Researcher: The target is the bacterial transcription antitermination protein RfaH: MQAEDFEEFGRSDAWYLVYSKPRQEERAWWNLDHQGFRCFLPMARFRRRRQRRYQTVIEPMFPRYLFIRLAAGLEDWSPIRSTTGVSGLVRFGTWPARVPDGLVDTIRARIEDGHCDLAPEPLQPGERVRVLDGPFQSYEGIFRASRSDERVMILLDVAGQHTTLTVSQHQIERA

The starting binder is a nanobody: DVQLQASGGGSVQAGGSLRLSCVASQNNILFYAAGWYRQVPGSQRERVALIIGNTPFYAGSVEGRFTISRDNAKNSIYLQMNNLKPEDSAVYYCRAEFQREYWGQGTQVTVSS

In silico complex, binder last:
């Protein structure tokens, strides 16, 4: 039967997700770093249409999210929620949501010279897409099929695991 | 591997100015979060200024006097220090947060009254 008394949380150092207040990802980083937490806020260069022209801007790759490294044995994470710029720690029920091992490294490798464009043309099965919203916003996947005129099915590749998600068509773009 | 080279320290009279430089050995290492800390012997290293993404942040004791900037083309960050005070005397270290935390070797700033 089961031998361990503990869940995945707290057995080893691992990455977790922080949800920030709108447009306060950098503020959250600044304040969490001051408390001694190690954080990662992926930023990327985008070409965005602003005032009828395209401009290169630097923005959070995952708006409203940043990663936090939590030490093994941490029992009180309530100070994270009370930090200025932070809305909370993303959870699976009672426990903080663990980011799969190596995902942070994968994201870093993808954003070193990366960029994100809006895709104006219709998606075709097998095309790579990027999630625009939610905890895996900006993740890339493979467009599989439309479920309806507003919902699509994508295959998301997260740290070597393929996960099928059904999302709004407005929540993805061509990668 | 990744190296951060800090320079630009020196001696200056109170009210003077200095500009510190930190050069990274790899592209984009300073893109994410980078900045300056300082340490007086016998004390803990304290945060002075960081650029996080596009936003500069400053310790209260230096706000209005110091300006941090980044030049991605030169893989460098700078700290312009104006209206220096004797209490600004310290070894200044640059820091980068990328795959992990990286530190430069430091540069001495001495402000005489």
């Amino acid at each position: 039967m089961q031998a361990e008394d503990f869940e995945e949380f707290g057995r080893s150092d691992a990455w977790y997700l922080v949800y920030s207040k709108p447009r306060q990802e950098e503020r959250a980083w600044w304040n969490l770093d001051h408390q001694g937490f190690r954080c990662f806020l992926p930023m990327a260069r985008f070409r965005r249409r602003r005032q009828r022209r395209y401009q290169t801007v630097i923005e959070p790759m995952f708006p409203r999210y940043l990663f936090i490294r939590l030490a093994a044995g941490l029992e009180d994470w309530s100070p994270i929620r009370s930090t200025t710029g932070v809305s909370g720690l993303v959870r699976f029920g009672t426990w903080p949501a663990r980011v799969p091992d190596g995902l942070v490294d994968t994201i870093r490798a993808r954003i070193e010279d990366g960029h994100c464009d809006l895709a104006p043309e219709p998606l075709q099965p097998g095309e790579r897409v990027r999630v625009l919203d939610g905890p895996f916003q900006s993740y890339e996947g493979i467009f599989r099929a439309s479920r309806s005129d507003e919902r699509v099915m994508i295959l998301l590749d997260v740290a070597g695991q393929h996960t099928t998600l059904t999302v709004s068509q407005h929540q993805i773009e061509r990668a | 591997d990744v190296q951060l080279q800090a320079s630009g320290g020196g001696s200056v009279q109170a009210g003077g100015s200095l500009r510190l430089s930190c050069v990274a050995s790899q592209n984009n290492i300073l893109f994410y979060a980078a900045g300056w800390y300082r340490q007086v012997p016998g004390s803990q290293r304290e945060r002075v200024a960081l650029i996080i993404g596009n936003t500069p942040f400053y310790a209260g004791s230096v706000e209005g006097r110091f300006t941090i900037s980044r030049d991605n083309a030169k893989n460098s960050i700078y700290l312009q220090m104006n209206n220096l005070k004797p209490e600004d005397s310290a070894v200044y270290y640059c820091r980068a947060e990328f795959q992990r935390e990286y530190w430069g070797q430091g540069t001495q700033v001495t402000v005489s009254s």

Where do they meet?

Modeller: The site includes a target helix bearing E26, R27, W29, W30 and D33, a stretch from R38 to R45, nearby I58, and another helix bearing R108, I111 and E112. Numbering runs sequentially along each chain, without an antibody scheme. All structures and binding changes here are model predictions, not experimental observations. Each trial alters the nanobody and is compared with the reference, the best design so far.

Researcher: The first trial is F98L, in CDR3. F98 rests against the target's E112, and its backbone hydrogen-bonds to R108. How does leucine fare?

Modeller: It ranks higher and becomes the reference. L98 only grazes the target's F40, R108, I111 and E112, while the binder's L30 takes over from F31 against target I58. A smaller hydrophobic side chain may fit more easily, though the contacts don't clearly explain the gain.

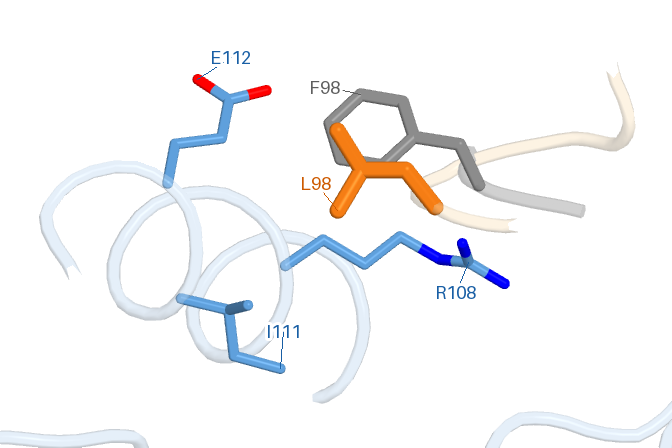
F98L beside target R108, I111 and E112, with the old side chain gray, the new one orange and target residues blue. Throughout, dashed lines are the polar contacts of just the one model drawn; only those that persist from model to model count as bonds in the text.

Researcher: What about L30A+Y58R+Q99N? L30 in CDR1 lies against target A44, R45 and I58, and Y58 in CDR2 brushes target W30. Q99 in CDR3 touches R108 and hydrogen-bonds to it through the backbone.

Modeller: The calculation disfavors this set. A30 loses target A44, R58 still only brushes W30, and N99 adds a hydrogen bond to E112. Reduced hydrophobic contact might outweigh that bond, but the three effects can't be separated.

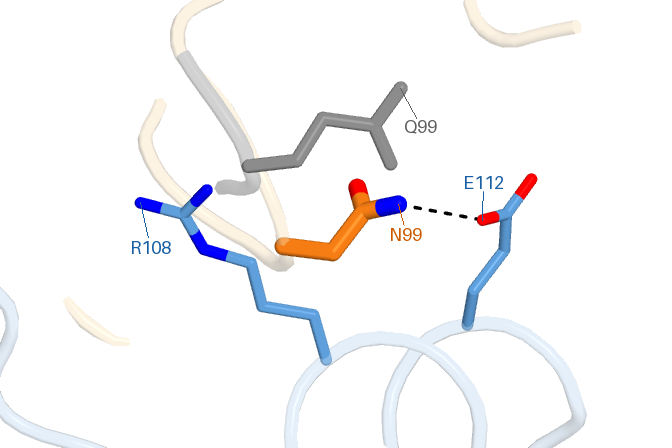
Q99N with target R108 and E112.

Researcher: In CDR2, F57 lies across the target's E26, R27 and W30. What does F57M do?

Modeller: It ranks lower. Methionine reaches the same residues, so the difference probably lies in the quality of contact: a flat, rigid ring may cover the tryptophan and neighboring side chains better than a flexible chain can.

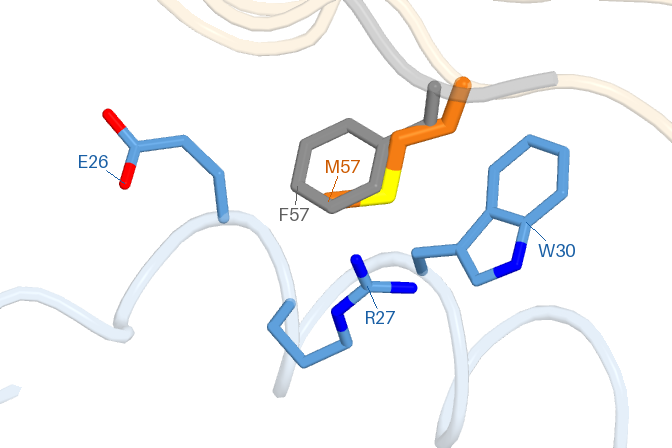
F57M with target E26, R27 and W30.

Researcher: R95 in CDR3 forms a salt bridge with target D33. And with R95Q?

Modeller: That variant is less likely to bind, by the model. Q95 makes no lasting contact. The binder's Y37 also loses its hydrogen bond to D33, and its A33 leaves target W29. Arginine's charge and reach appear to steady this whole patch.

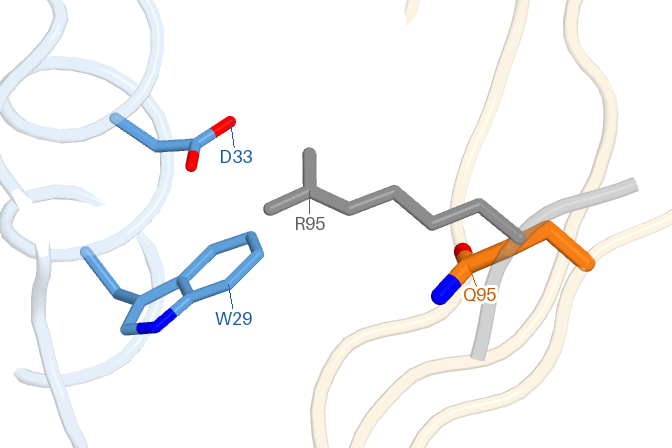
R95Q with target W29 and D33.

Researcher: Y32 in CDR1 touches target W29, F40, L41 and M43, hydrogen-bonding to W29 and the C39 backbone. How does Y32L compare?

Modeller: It ranks about level, so the reference stays. L32 has no stable contact, but the binder's F31 picks up target M43 and I111, and its R47 hydrogen-bonds to H34. These gains may compensate, making tyrosine more dispensable than its contacts suggest.

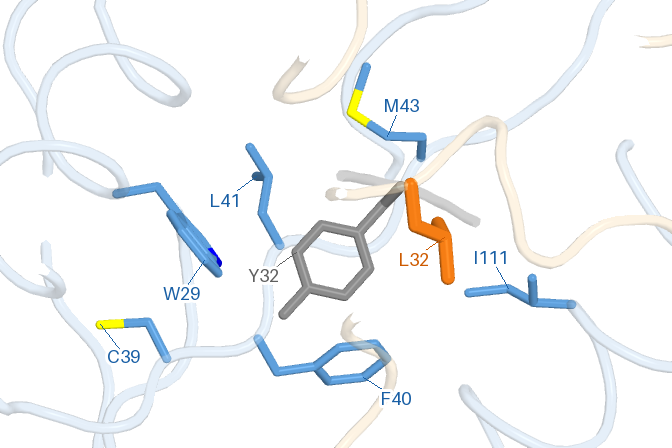
Y32L with target W29, C39, F40, L41, M43 and I111.

Researcher: F57E puts glutamate where the ring meets target E26, R27 and W30. What happens?

Modeller: It ranks far lower, and the model can't place the binder reliably. With no trustworthy contacts to inspect, I can only infer that losing the ring and bringing a negative charge near E26 are costly.

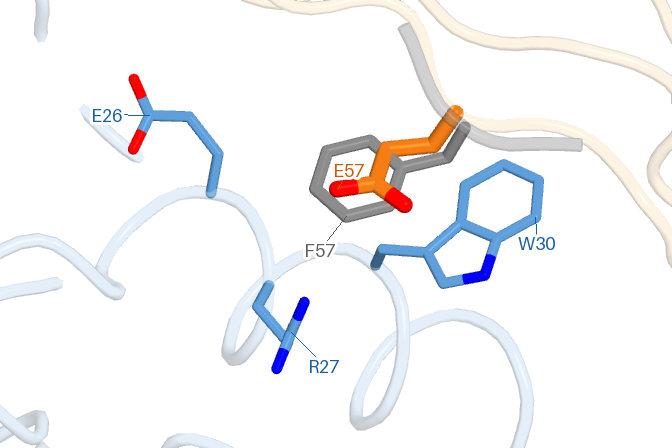
F57E with target E26, R27 and W30.

Researcher: Take I52Y+R95F+R100Y. I52 in CDR2 sits against target E26, W29 and W30, R95 pairs with D33, and R100 in CDR3 skims R108.

Modeller: The combination is disfavored by the calculation, and the binder shifts. Y52 trades W30 for target L41 and M43, hydrogen-bonding to the L41 backbone. F95 has no persistent partner, Y100 skims E112, and the binder's A33 and E97 both leave W29. The missing salt bridge is a plausible contributor, given R95Q, but tyrosine's bulk could also matter.

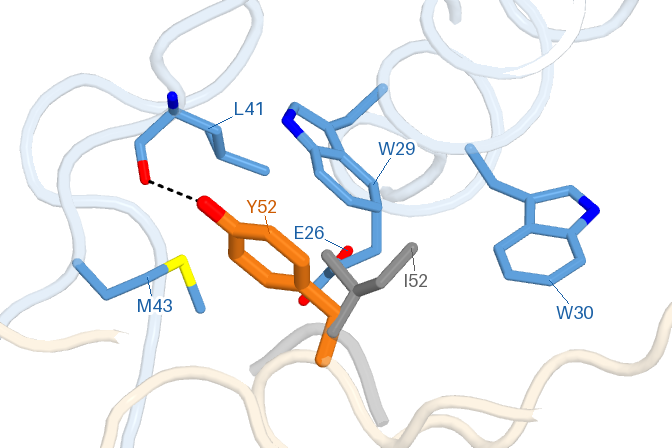
I52Y with target E26, W29, W30, L41 and M43.

Researcher: And L50S+G53R+R95G? In CDR2, L50 contacts target W29 and W30, while G53 lightly touches E26, M43 and I58. R95 again starts paired with D33.

Modeller: This ranks lower, also with a shifted pose. R53 gains a salt bridge to E26, contact with M43 and a hydrogen bond to the target's I58 backbone. However, S50 keeps only W30, and both position 95 and the binder's Y37 lose D33. The new bonds apparently don't cover those losses, though no replacement is isolated.

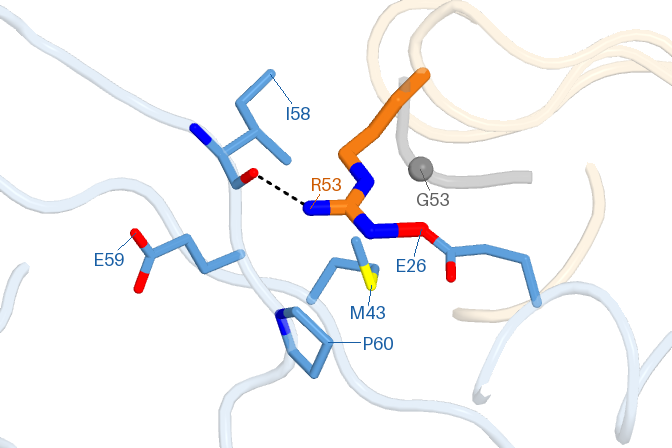
G53R with target E26, M43, I58, E59 and P60.

Researcher: What of A59P+L98D+R100P? A59 in CDR2 has only faint contact with target W30, L98 with F40, R108, I111 and E112, and R100 with R108.

Modeller: By the model, it is far less likely to bind, and no dependable pose emerges. Prolines could distort the loops, and aspartate may be unwelcome beside the target's hydrophobic F40 and I111 and acidic E112. Any of these could be responsible.

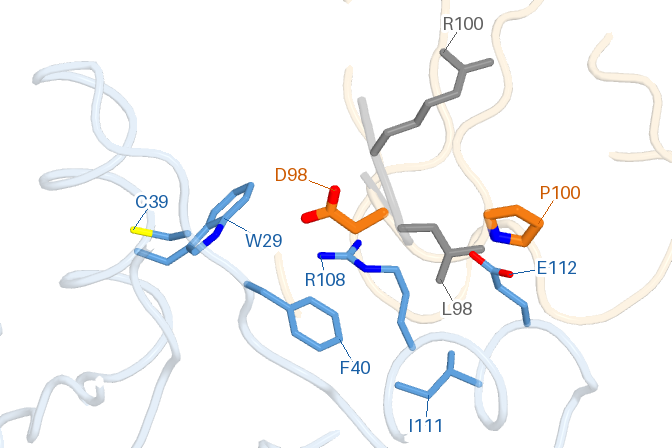
L98D+R100P with target W29, C39, F40, R108, I111 and E112.

Researcher: L50W puts a large aromatic where leucine meets the target's W29 and W30. How does it rank?

Modeller: Far lower. W50 still touches both tryptophans, but the binder loses its A33 contact with W29, its Y37 bond to D33 and its L30 contact with I58, despite new contacts through its N28 and F31. The larger ring probably pushes neighboring parts of the interface apart.

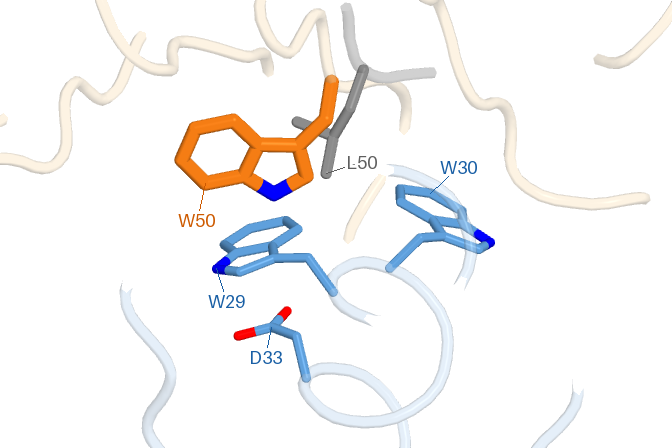
L50W with target W29, W30 and D33.

Researcher: In the reference, T55 in CDR2 only just reaches target E26. What does T55K do?

Modeller: The calculation favors it, so it joins F98L in the reference. K55 lies along E26, forms a salt bridge with it and hydrogen-bonds to the target's R23 backbone. The binder's N54 also settles against target I58. Lysine's length and positive charge seem well matched to this acidic spot.

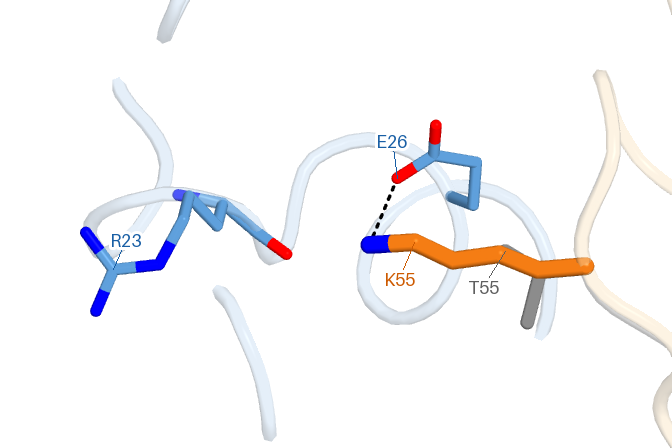
T55K with target R23 and E26.

Researcher: I52M keeps a hydrophobic residue where isoleucine meets target E26, W29 and W30. What is the result?

Modeller: It is strongly disfavored by the calculation. M52 exchanges W30 for target L41. The binder also loses hydrogen bonds from Y32 to W29 and from N54 to the I58 backbone, along with A33's contact with W29. Isoleucine's compact, branched shape seems important, since methionine and the earlier tyrosine both leave W30.

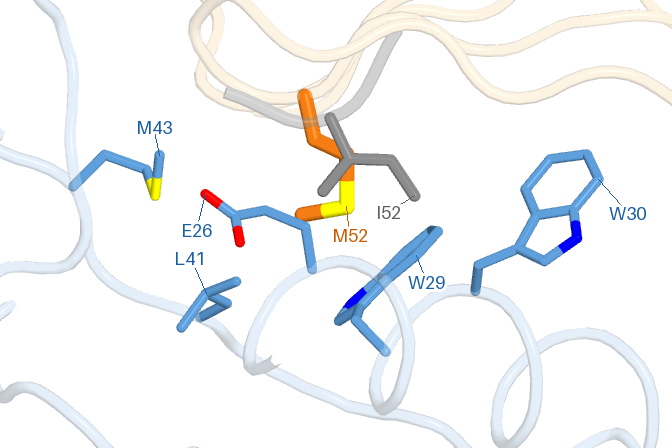
I52M with target E26, W29, W30, L41 and M43.

Researcher: Consider Y32P+E97D+Q99G. Y32 has its contacts with target W29 and C39, F40, L41 and M43. In CDR3, E97 touches W29, and Q99 lies against R108 and E112.

Modeller: This ranks higher, and all three enter the reference. P32 retains F40 and L41, D97 retains W29, and the G99 backbone hydrogen-bonds to target R38. The binder's I29 and L30 gain contact with E112 and R45, respectively. Smaller side chains may let the loops settle closer, but the credit belongs to the set.

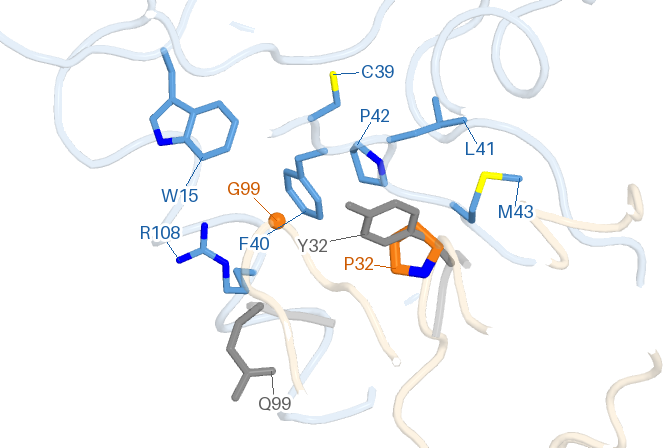
Y32P+Q99G with target W15, C39, F40, L41, P42, M43 and R108.

Researcher: L30 now rests against target M43, A44, R45 and I58. How about L30F?

Modeller: The ranking is essentially unchanged, and leucine stays. F30 keeps M43 and I58 but loses the others. The binder's P32 swaps F40 for M43, its N28 reaches G114, and its R100 forms a salt bridge with E112. Gains and losses seem to cancel.

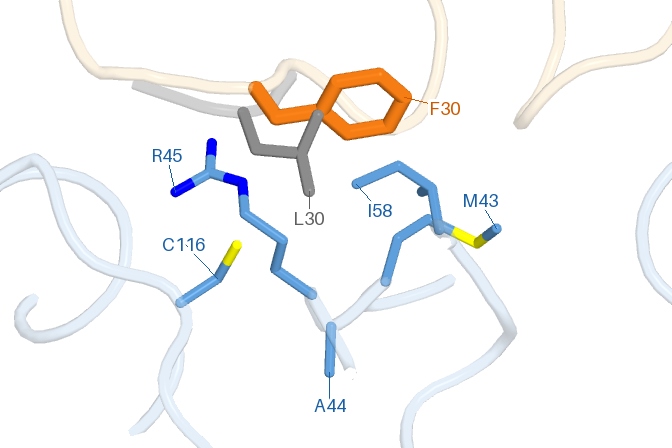
L30F with target M43, A44, R45, I58 and C116.

Researcher: What does F57E do in this reference, where F57 still covers target E26, R27 and W30?

Modeller: Again it ranks far lower. This time there is a pose: E57 forms a salt bridge with R27 and touches W30, but loses E26. Even a complementary charge apparently can't substitute for the ring's broad surface.

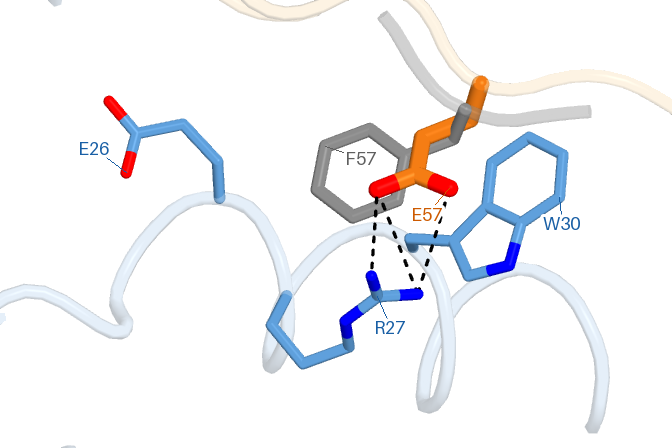
F57E with target E26, R27 and W30.

Researcher: And G53K+L98I+G99A? G53 grazes target M43 and I58. L98 now nestles against R108, I111 and E112, with a backbone hydrogen bond to R108, and the G99 backbone bonds to R38.

Modeller: The model makes this far less likely to bind and finds no convincing placement. Replacing glycines restricts the backbone, and isoleucine branches closer to it than leucine does, so the loops may no longer fit. The individual contributions are unknown.

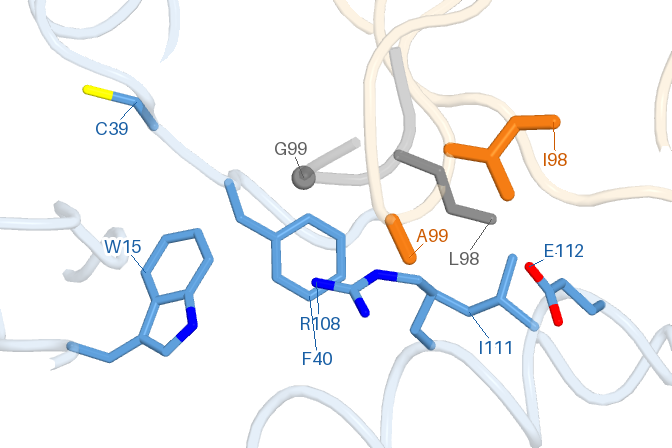
G99A+L98I laid onto the earlier design's pose, with target W15, C39, F40, R108, I111 and E112.

Researcher: How about P32Q+K55R+F57N? P32 touches target F40 and L41, K55 bonds to E26 and the R23 backbone, and F57 spans E26, R27 and W30.

Modeller: It ranks lower. Q32 adds contact with W29 and hydrogen bonds to the C39 and L41 backbones. But R55 hardly reaches E26 despite keeping the charge, and N57 retains only W30. The losses in CDR2 probably dominate, although the replacements aren't isolated.

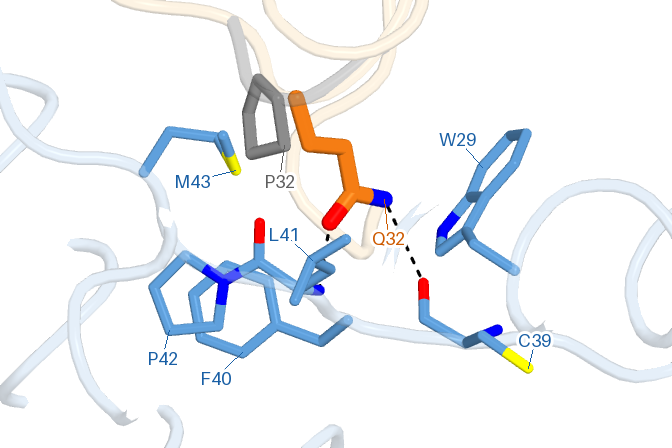
P32Q with target W29, C39, F40, L41, P42 and M43.

Researcher: Which design is best overall?

Modeller: The one carrying Y32P+T55K+E97D+F98L+Q99G. It ranks far higher than the start and has a confidently predicted interface, though whether it really binds is unknown.

Its sequence is: DVQLQASGGGSVQAGGSLRLSCVASQNNILFPAAGWYRQVPGSQRERVALIIGNKPFYAGSVEGRFTISRDNAKNSIYLQMNNLKPEDSAVYYCRADLGREYWGQGTQVTVSS

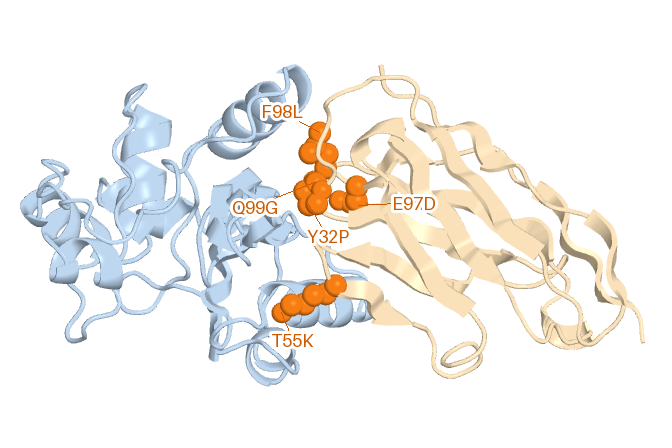
The whole final complex, with the target pale blue, the binder pale orange and side chains that differ from the start as orange spheres.

Researcher: So what does this target want from a binder?

Modeller: The predictions favor closely fitted hydrophobic side chains around the target's W29 and W30: leucine at binder position 50, isoleucine at 52 and phenylalanine at 57. They favor positive partners for the acids on that helix, with K55 meeting target E26 and R95 meeting D33, alongside the binder's framework residues Y37 and R47, which no trial changes.

Toward the target's R108, I111 and E112, leucine is preferred to phenylalanine at binder position 98. P32, D97 and G99 are favored as a group. There is some latitude in CDR1, where position 30 accepts leucine or phenylalanine and 32 can do without tyrosine.

The predictions argue against tryptophan at 50, methionine at 52, and losing the arginine at 95 or the ring at 57, especially to glutamate. An added hydrogen bond or salt bridge is unlikely to help if it comes at the expense of the fit around the target's tryptophans.